A nanobody against a DNA polymerase beta domain protein

A phenylalanine on one of the target's helices meets the starting nanobody in two ways: its ring lies against CDR2, and its backbone hydrogen bonds to CDR3. Other hydrophobic residues and a group of aspartates make up much of the site. The target is the DNA polymerase beta domain protein region from Spirochaeta thermophila, possibly one domain of the full protein.

Target sequence: MPSAIQRRSFGSLVIYSVDRTLIHRALDDYVKKLQQRPEVEAVVLFGSFNTDRFGVGSDVDILVVVRDTPVPFFDRSAHYRPEEFPVDIDVFVYTVEEVRRGQPLARTALEGGTVLWAREGMDVKALITG

Starting nanobody: QVQLVESGGGSVQAGGSLRLSCAASGSTFSIYAMGWFRQAPGKEREGVAALIKRNGYTYYANSVKGRFTVSLDNAKNTVYLQMNSLKPEDTALYYCAAKVNRKGNGYSPGGFGYWGQGTQVTVSA

Here is the predicted structure of the unmutated complex.
């Protein structure tokens, strides 16, 4: 998979930039693959990607909410992350009940994040409202 | 090459608190995440808490959420584990670990390439 980091030279000056279109396409493909997993309830994009602070060296941050999973808590990121992605990506995986119990990272993601997809009947942002 | 030194372990009554410290030295700029793991006698090593250096996000095992807090002092390259409301089941050898590899094994023990020697925490009923 090609990198989303572009390098251009202007004499002795080298400029790096980010191909956001490539990242959006990769996110769409990743979400479609996650939808095929019956336990997956929602996918949320959070962090700097939707801000002007996203740049070279930044990671895409993803929250995946699942109904339940047999995957041990600290192994989940490796199990649910994409095999390839055009920039660095962090994937954080919580169950519906873990989100309801107030995991701080999940709360931050839902408060500021964009829901890329949710299964019909799942109002993922409502999980953190009382 | 990263070296990790834990301190702050000890004995405490149930309901008490302890603060563990882990000082990192060497190629600390390469550290992606710091983690705390623990191993009780007869059990496998398990993840307790992790902190991602680039953004400060924290990650906790369900058994310690709300009681333990991981934090980082970037100036000292030191990660802390504040342990409140301790229970006898928290008794274990606690290890600090550093992850320099962004891929592979996620935040499981196998994903962390550098380890401290461990510090004992004992919680009596």
């Amino acid at each position: 998979m090609p990198s989303a980091i572009q390098r251009r030279s202007f004499g002795s000056l080298v400029i790096y930039s980010v191909d956001r279109t490539l990242i959006h396409r990769a996110l769409d493909d990743y979400v479609k693959k996650l939808q095929q997993r019956p336990e997956v309830e929602a996918v949320v994009l959070f962090g700097s990607f939707n801000t002007d602070r996203f740049g070279v060296g930044s990671d895409v941050d993803i929250l995946v909410v699942v109904r339940d999973t047999p995957v041990p808590f600290f192994d989940r990121s490796a199990h649910y992350r994409p095999e390839e992605f055009p920039v660095d990506i962090d994937v954080f995986v919580y169950t519906v009940e873990e989100v309801r119990r107030g995991q701080p990272l999940a709360r931050t993601a839902l408060e500021g994040g964009t829901v890329l997809w949710a299964r019909e009947g799942m109002d993922v942002k409502a999980l953190i409202t009382g | 090459q990263v070296q990790l030194v834990e301190s702050g372990g000890g004995s405490v009554q149930a309901g008490g608190s302890l603060r563990l410290s882990c000082a990192a030295s060497g190629s600390t700029f390469s550290i992606y995440a710091m983690g705390w793991f623990r191993q009780a006698p007869g059990k496998e090593r398990e993840g307790v808490a992790a902190l991602i250096k680039r953004n400060g996000y924290t990650y906790y095992a369900n058994s310690v959420k709300g009681r333990f807090t991981v934090s980082l002092d970037n100036a000292k390259n030191t990660v802390y584990l504040q342990m409140n409301s301790l229970k006898p089941e928290d008794t274990a050898l606690y290890y600090c670990a550093a992850k320099v590899n962004r891929k592979g094994n996620g935040y499981s023990p196998g994903g962390f390439g550098y380890w401290g020697q461990g510090t004992q925490v004992t919680v009596s009923a």

All structures and binding effects here are computational predictions, with no experimental measurements behind them. Numbering is sequential along each chain and follows no antibody scheme. Mutations are always in the binder, and each trial is compared with the best design so far, called the reference.

Trial 1 combines Y57->L in CDR2 with G111->A in CDR3. Y57 rests on target F46, F92 and L105, while G111 has no lasting contact. The modelled interaction gets stronger, and both mutations are carried forward. L57 keeps only target L105, but binder A50 now meets target F74, and binder Y107 meets target D90. A smaller residue at 57 may let the loops settle closer, though the alanine could also contribute.

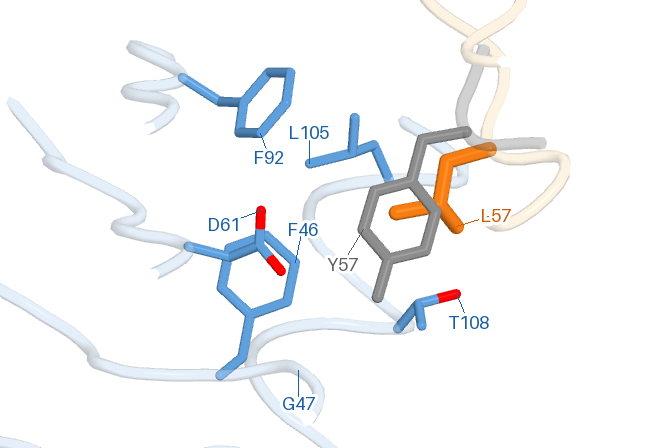
Y57->L near target F46, F92 and L105, with the old side chain gray, the new one orange and target residues blue. These views use one predicted model apiece and draw its polar contacts as dashes; the discussion ignores those that don't recur across predictions.

Trial 2 makes Y32->H in CDR1 and K99->L in CDR3. Y32 hydrogen bonds to target D59 and D90, and K99 has no steady partner on the target. The score is about level, so the reference stays. H32 keeps the D90 bond and L99 makes no contact, while binder F37 reaches target F74 and binder Y60 reaches target Q103 and P104. These framework gains may offset losses around D59.

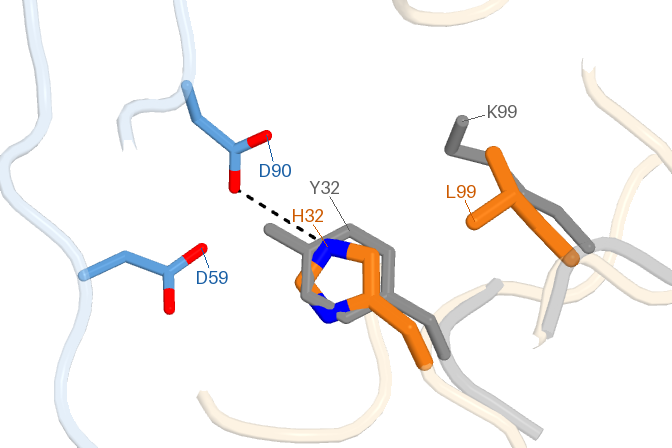
Y32->H and K99->L, shown with target D59 and D90.

Trial 3 pairs Y59->H in CDR2 with G106->R in CDR3. Y59 sits against target F73, F74 and F92, while G106 grazes target S77. The variant is far inferior by the score. It has no reliable pose, so its contacts cannot be read. A polar histidine may suit the phenylalanines poorly, or the loop may not accommodate arginine.

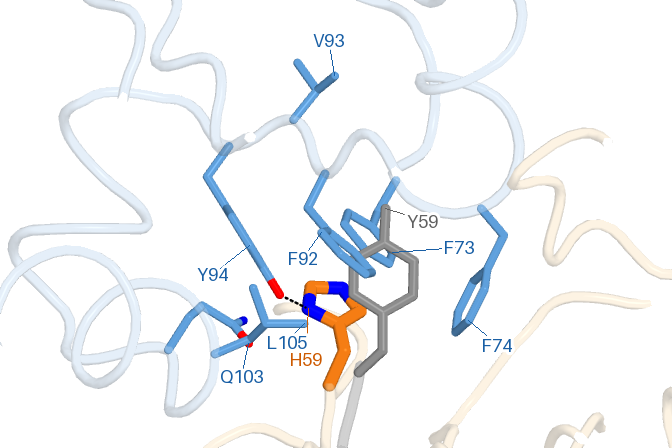
Y59->H among target F73, F74, F92 and Y94.

Trial 4 tries Y59->W at the same phenylalanines, together with S108->L in CDR3. S108 bonds backbone to backbone with target F74 and touches target D75. The modelled interaction gets much weaker, and no convincing placement emerges. Both replacements add bulk, so crowding is plausible, but neither can be blamed alone.

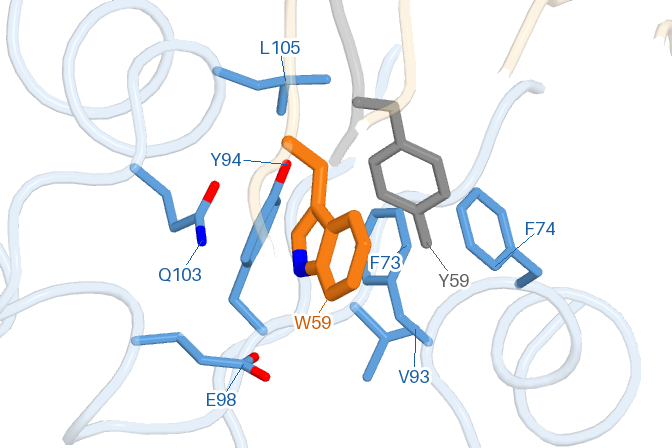
Y59->W with target F73, F74, Y94 and L105.

Trial 5 alters CDR3 with G104->V and Y107->H. The backbone of G104 bonds to target R81, while Y107 bonds to target D90 and lies against target F92. By the score this is far inferior, and the pose is uncertain. Valine may forbid a backbone shape that glycine allows, and histidine offers less hydrophobic surface than tyrosine.

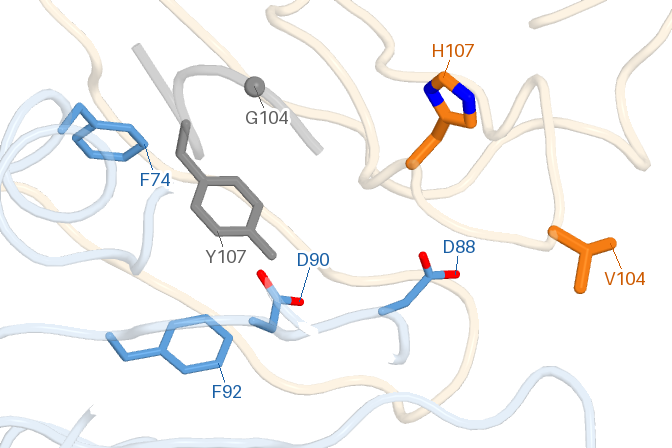
Y107->H and G104->V, with the variant laid onto the earlier design's pose, near target F74, D88, D90 and F92.

Trial 6 introduces L57->G and G110->P. L57 touches target L105, and G110 in CDR3 has no stable contact. The modelled interaction weakens greatly, leaving no dependable pose. Glycine removes a hydrophobic side chain and proline restricts the loop's backbone, and either could be responsible.

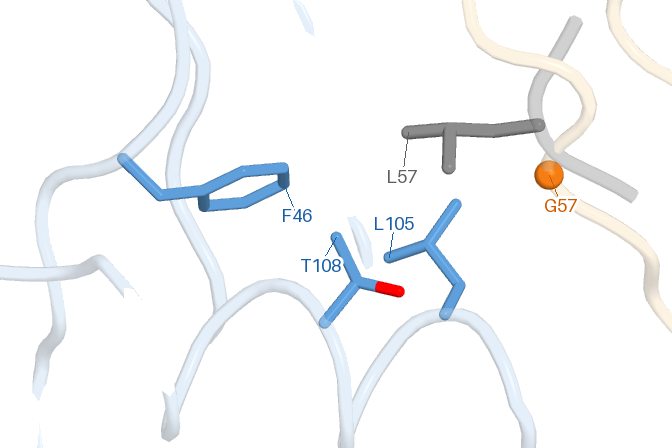
L57->G beside target F46, L105 and T108.

Trial 7 makes Y32->L and, in CDR2, R54->I. Y32 bonds to target D59 and D90, and R54 forms salt bridges with target D59, D61 and D90. The result is inferior by the score. The nanobody adopts a different pose, with L32 out of steady contact and I54 against target P104. Greasy side chains probably make poor neighbors for the aspartates.

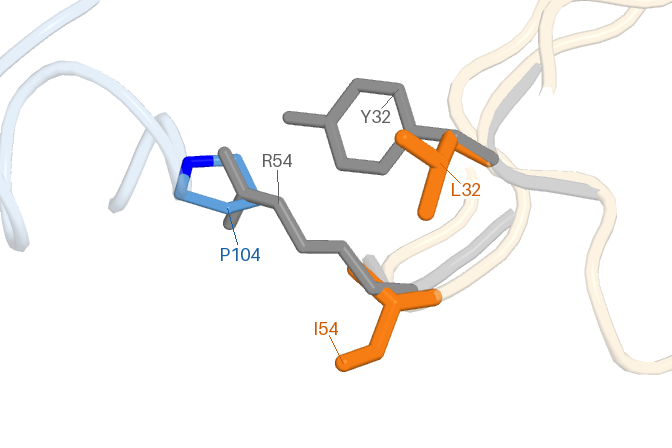
R54->I and Y32->L with target P104, the old binder laid onto the new pose.

Trial 8 is the single mutation Y59->M, replacing the ring that lies against target F73, F74 and F92. The modelled interaction gets much stronger, and this design becomes the reference. M59 keeps those phenylalanines and adds target L105, while binder Y60 settles on target P104. Here the gain belongs to one mutation. A flexible, nonpolar methionine probably follows the contours of this patch better than a rigid ring does.

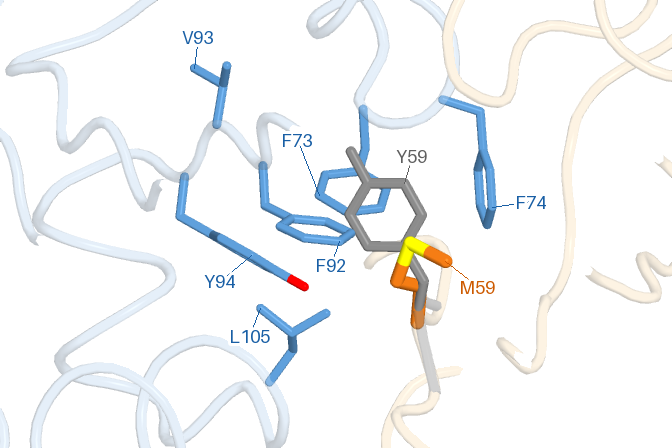
Y59->M among target F73, F74, F92 and L105.

Trial 9 combines L57->P with Y107->H. In this reference L57 touches target F46, L105 and T108, and Y107 still engages target D90 and F92. The pair is far inferior by the score. P57 retains only L105, while H107 keeps the D90 hydrogen bond and the F92 contact. Binder R54 loses its aspartate contacts, although binder K53 picks up target D59 and D61. That exchange suggests that proline distorts CDR2.

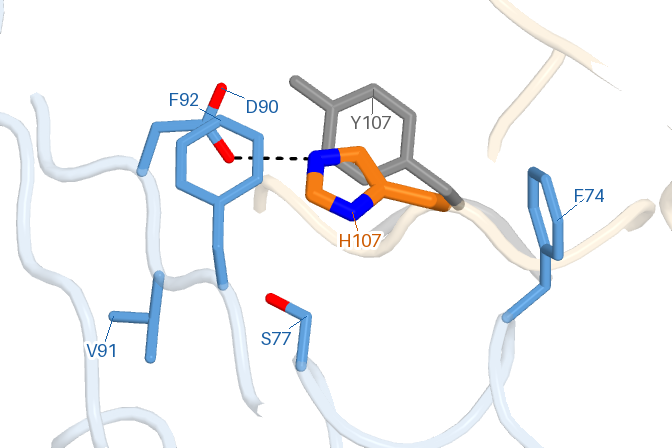
Y107->H near target F74, D90 and F92.

Trial 10 pairs L57->P with S108->G, changing the leucine on target F46, L105 and T108 and the serine beside target F74 and D75. The modelled interaction becomes much weaker. G108 keeps the backbone bond to F74 but lets go of D75. Once more P57 touches only L105, and binder R54 leaves the aspartates. The recurring pattern points toward proline, although it is not tested alone.

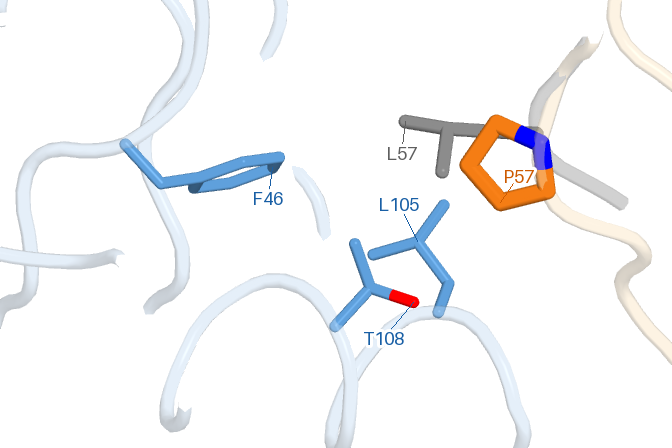
L57->P beside target F46, L105 and T108.

Trial 11 makes R102->G and Y107->F in CDR3. R102 forms salt bridges with target D59 and D88 and bonds to the backbone of target G57, while Y107 bonds to target D90. The variant is inferior by the score. G102 only brushes the target, and F107 lies on target F74 and F92 with no hydroxyl to offer D90. Binder R54 also loses its bridge to D90. The combined loss of polar partners for the aspartates is a likely cause.

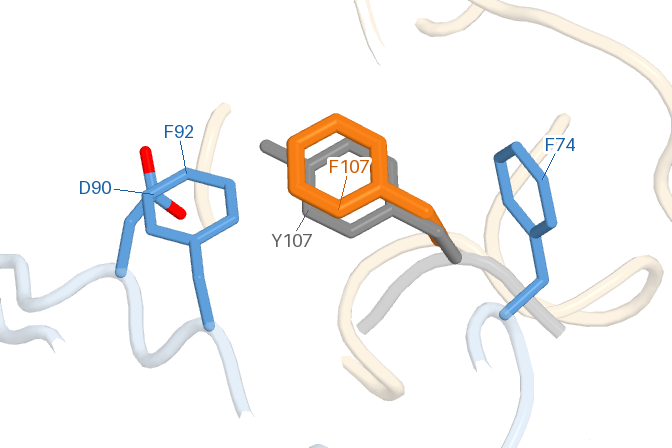
Y107->F with target F74, D90 and F92.

Trial 12 tests K103->S and S108->V in CDR3, where K103 leans on target D88 and S108 meets target F74 and D75. The modelled interaction gets weaker. The backbone of S103 bonds to target R81, and V108 keeps the serine's contacts, so the contacts offer little explanation. Removing a positive charge near D88, or placing a nonpolar branch beside D75, may carry a cost.

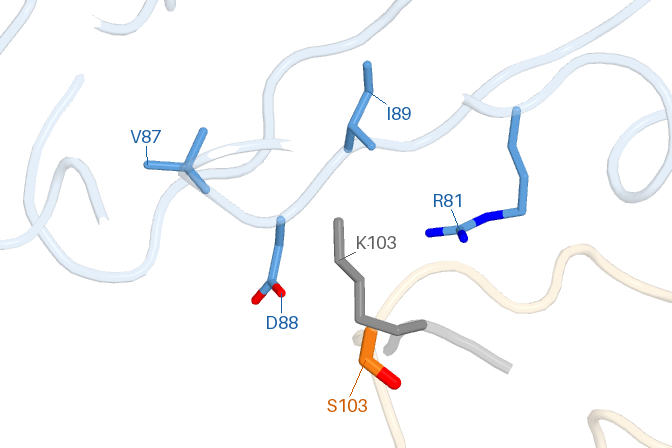
K103->S near target R81 and D88.

Trial 13 makes Y32->R and R54->A, at positions that between them engage target D59, D61 and D90. The modelled interaction is essentially unchanged, and the reference stands. Neither new residue holds a steady contact, while binder Y107 gains target F74. The salt bridges of R54 therefore seem dispensable here, perhaps because pairing charges barely repays the cost of taking them out of water.

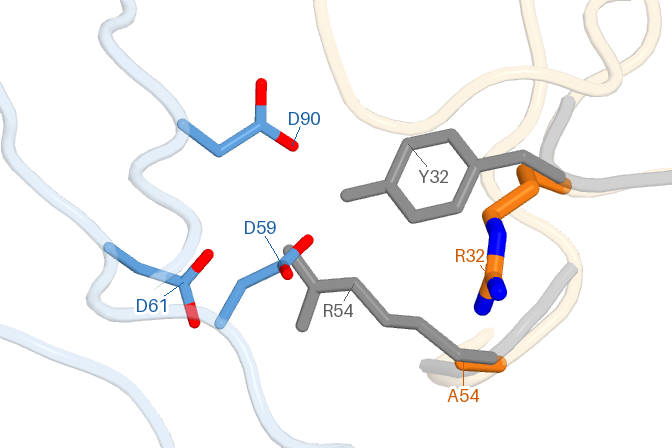
R54->A and Y32->R with target D59, D61 and D90.

Trial 14 introduces Y32->N and R102->N. Y32 bonds to target D59 and D90, and R102 reaches target G57, D59 and D88. The score stays about the same, and neither mutation is kept. N32 has no lasting contact, but N102 touches D88 and hydrogen bonds to it. A neutral polar side chain can apparently stand in for this arginine.

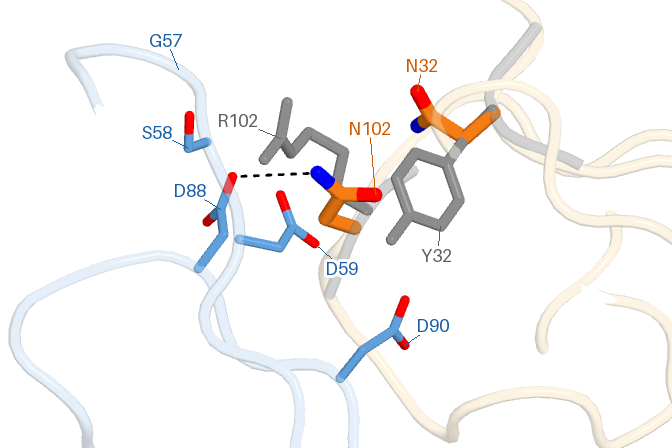
R102->N and Y32->N near target G57, D59, D88 and D90.

Trial 15 pairs Y32->D with A50->Y in CDR2. Y32 bonds to target D59 and D90, and A50 touches target F74. This design is far inferior by the score. D32 makes no steady contact. Y50 still meets F74, but binder M59 loses it, and binder G104 loses its bond to target R81. The large ring may displace the methionine, and the new carboxylate may be repelled by the target's aspartates.

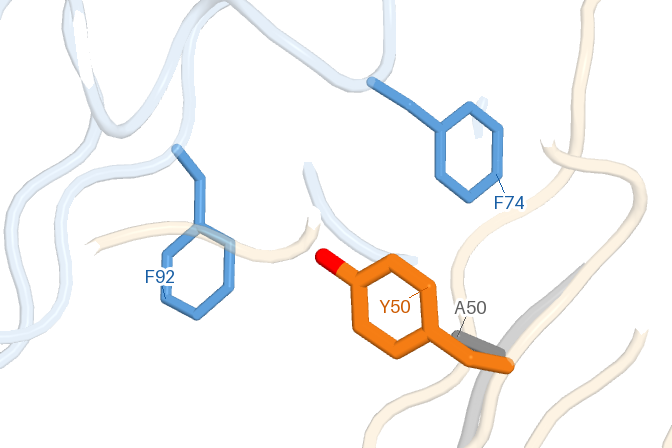
A50->Y beside target F74 and F92.

Trial 16 combines T58->M in CDR2 with K99->L. T58 only skims target P104 and L105, and K99 has no stable contact. The variant is superior by the score and becomes the reference. M58 merely grazes L105, and L99 stays out of contact. Elsewhere, binder L57 trades target T108 for F92 and binder S108 gains a hydrogen bond to target D75, while binder M59 and R102 lose target L105 and G57, respectively. The benefit looks indirect and cannot be assigned to either mutation.

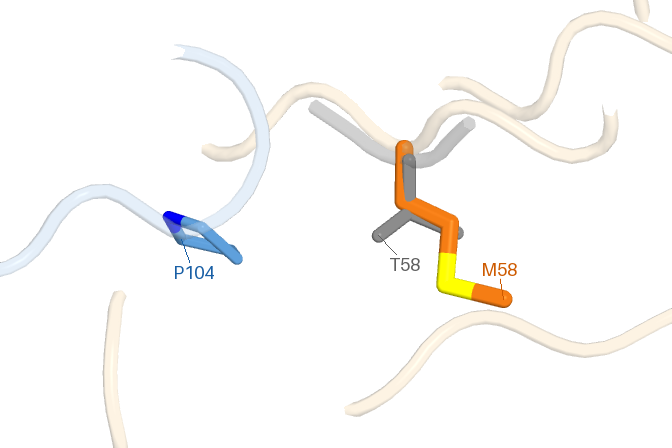
T58->M next to target P104.

Trial 17 makes Y32->K and R54->K. Y32 bonds to target D59 and D90, and R54 bridges to target D59, D61 and D90. The modelled interaction weakens. K54 preserves the salt bridges, K32 finds no steady partner, and binder L57 shifts from target F92 back to T108. Other variants lose the Y32 bonds without penalty, so these contacts do not clearly explain the decline.

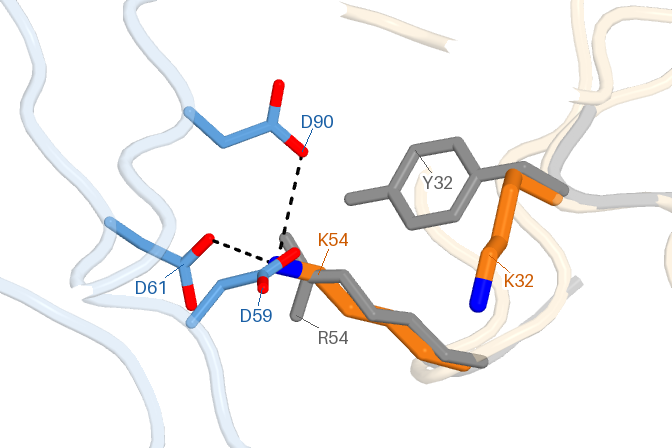
R54->K and Y32->K with target D59, D61 and D90.

The best design overall comes from trial 16 and carries Y57->L, T58->M, Y59->M, K99->L and G111->A. It is far superior to the start by the score, and its interface is predicted with confidence.

Final nanobody: QVQLVESGGGSVQAGGSLRLSCAASGSTFSIYAMGWFRQAPGKEREGVAALIKRNGLMMYANSVKGRFTVSLDNAKNTVYLQMNSLKPEDTALYYCAALVNRKGNGYSPGAFGYWGQGTQVTVSA

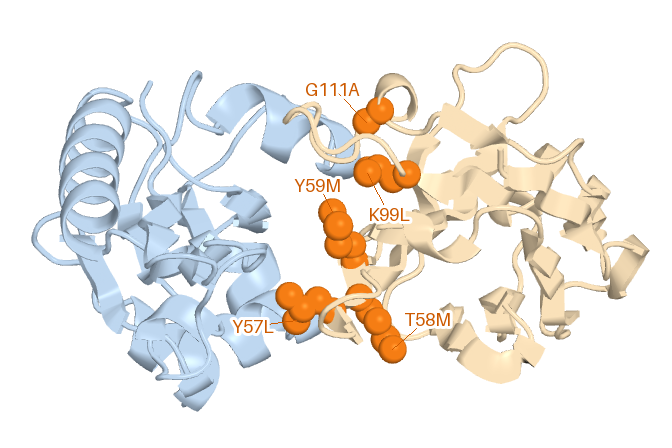
The whole final complex, with the target pale blue, the binder pale orange and side chains that differ from the start as orange spheres.

The predictions favor a binder that covers the target's hydrophobic patch of F46, F73, F74, F92 and L105 with adaptable, nonpolar CDR2 side chains. Methionine at 59 has the clearest support. Leucine at 57 and a small residue at 50 are also favored, as are M58, L99 and A111, though all on the evidence of paired mutations. In CDR3, the preferred designs keep glycine at 104 and 106, tyrosine at 107 to span target D90 and F92, and serine at 108 beside target F74 and D75. Binder I52 on target F92, and the framework contacts of Y60, N62 and K65 around target Q103, complete the interface but go untested.

Toward the target's aspartates, the predictions favor polar residues, with binder Y32, R54 and R102 retained, yet each can be replaced in some combination at little cost. They disfavor designs with a hydrophobic pair at 32 and 54, an acid at 32 alongside bulk at 50, proline or glycine at 57, or histidine or tryptophan at 59, with the caution that each of these designs changes two residues at once.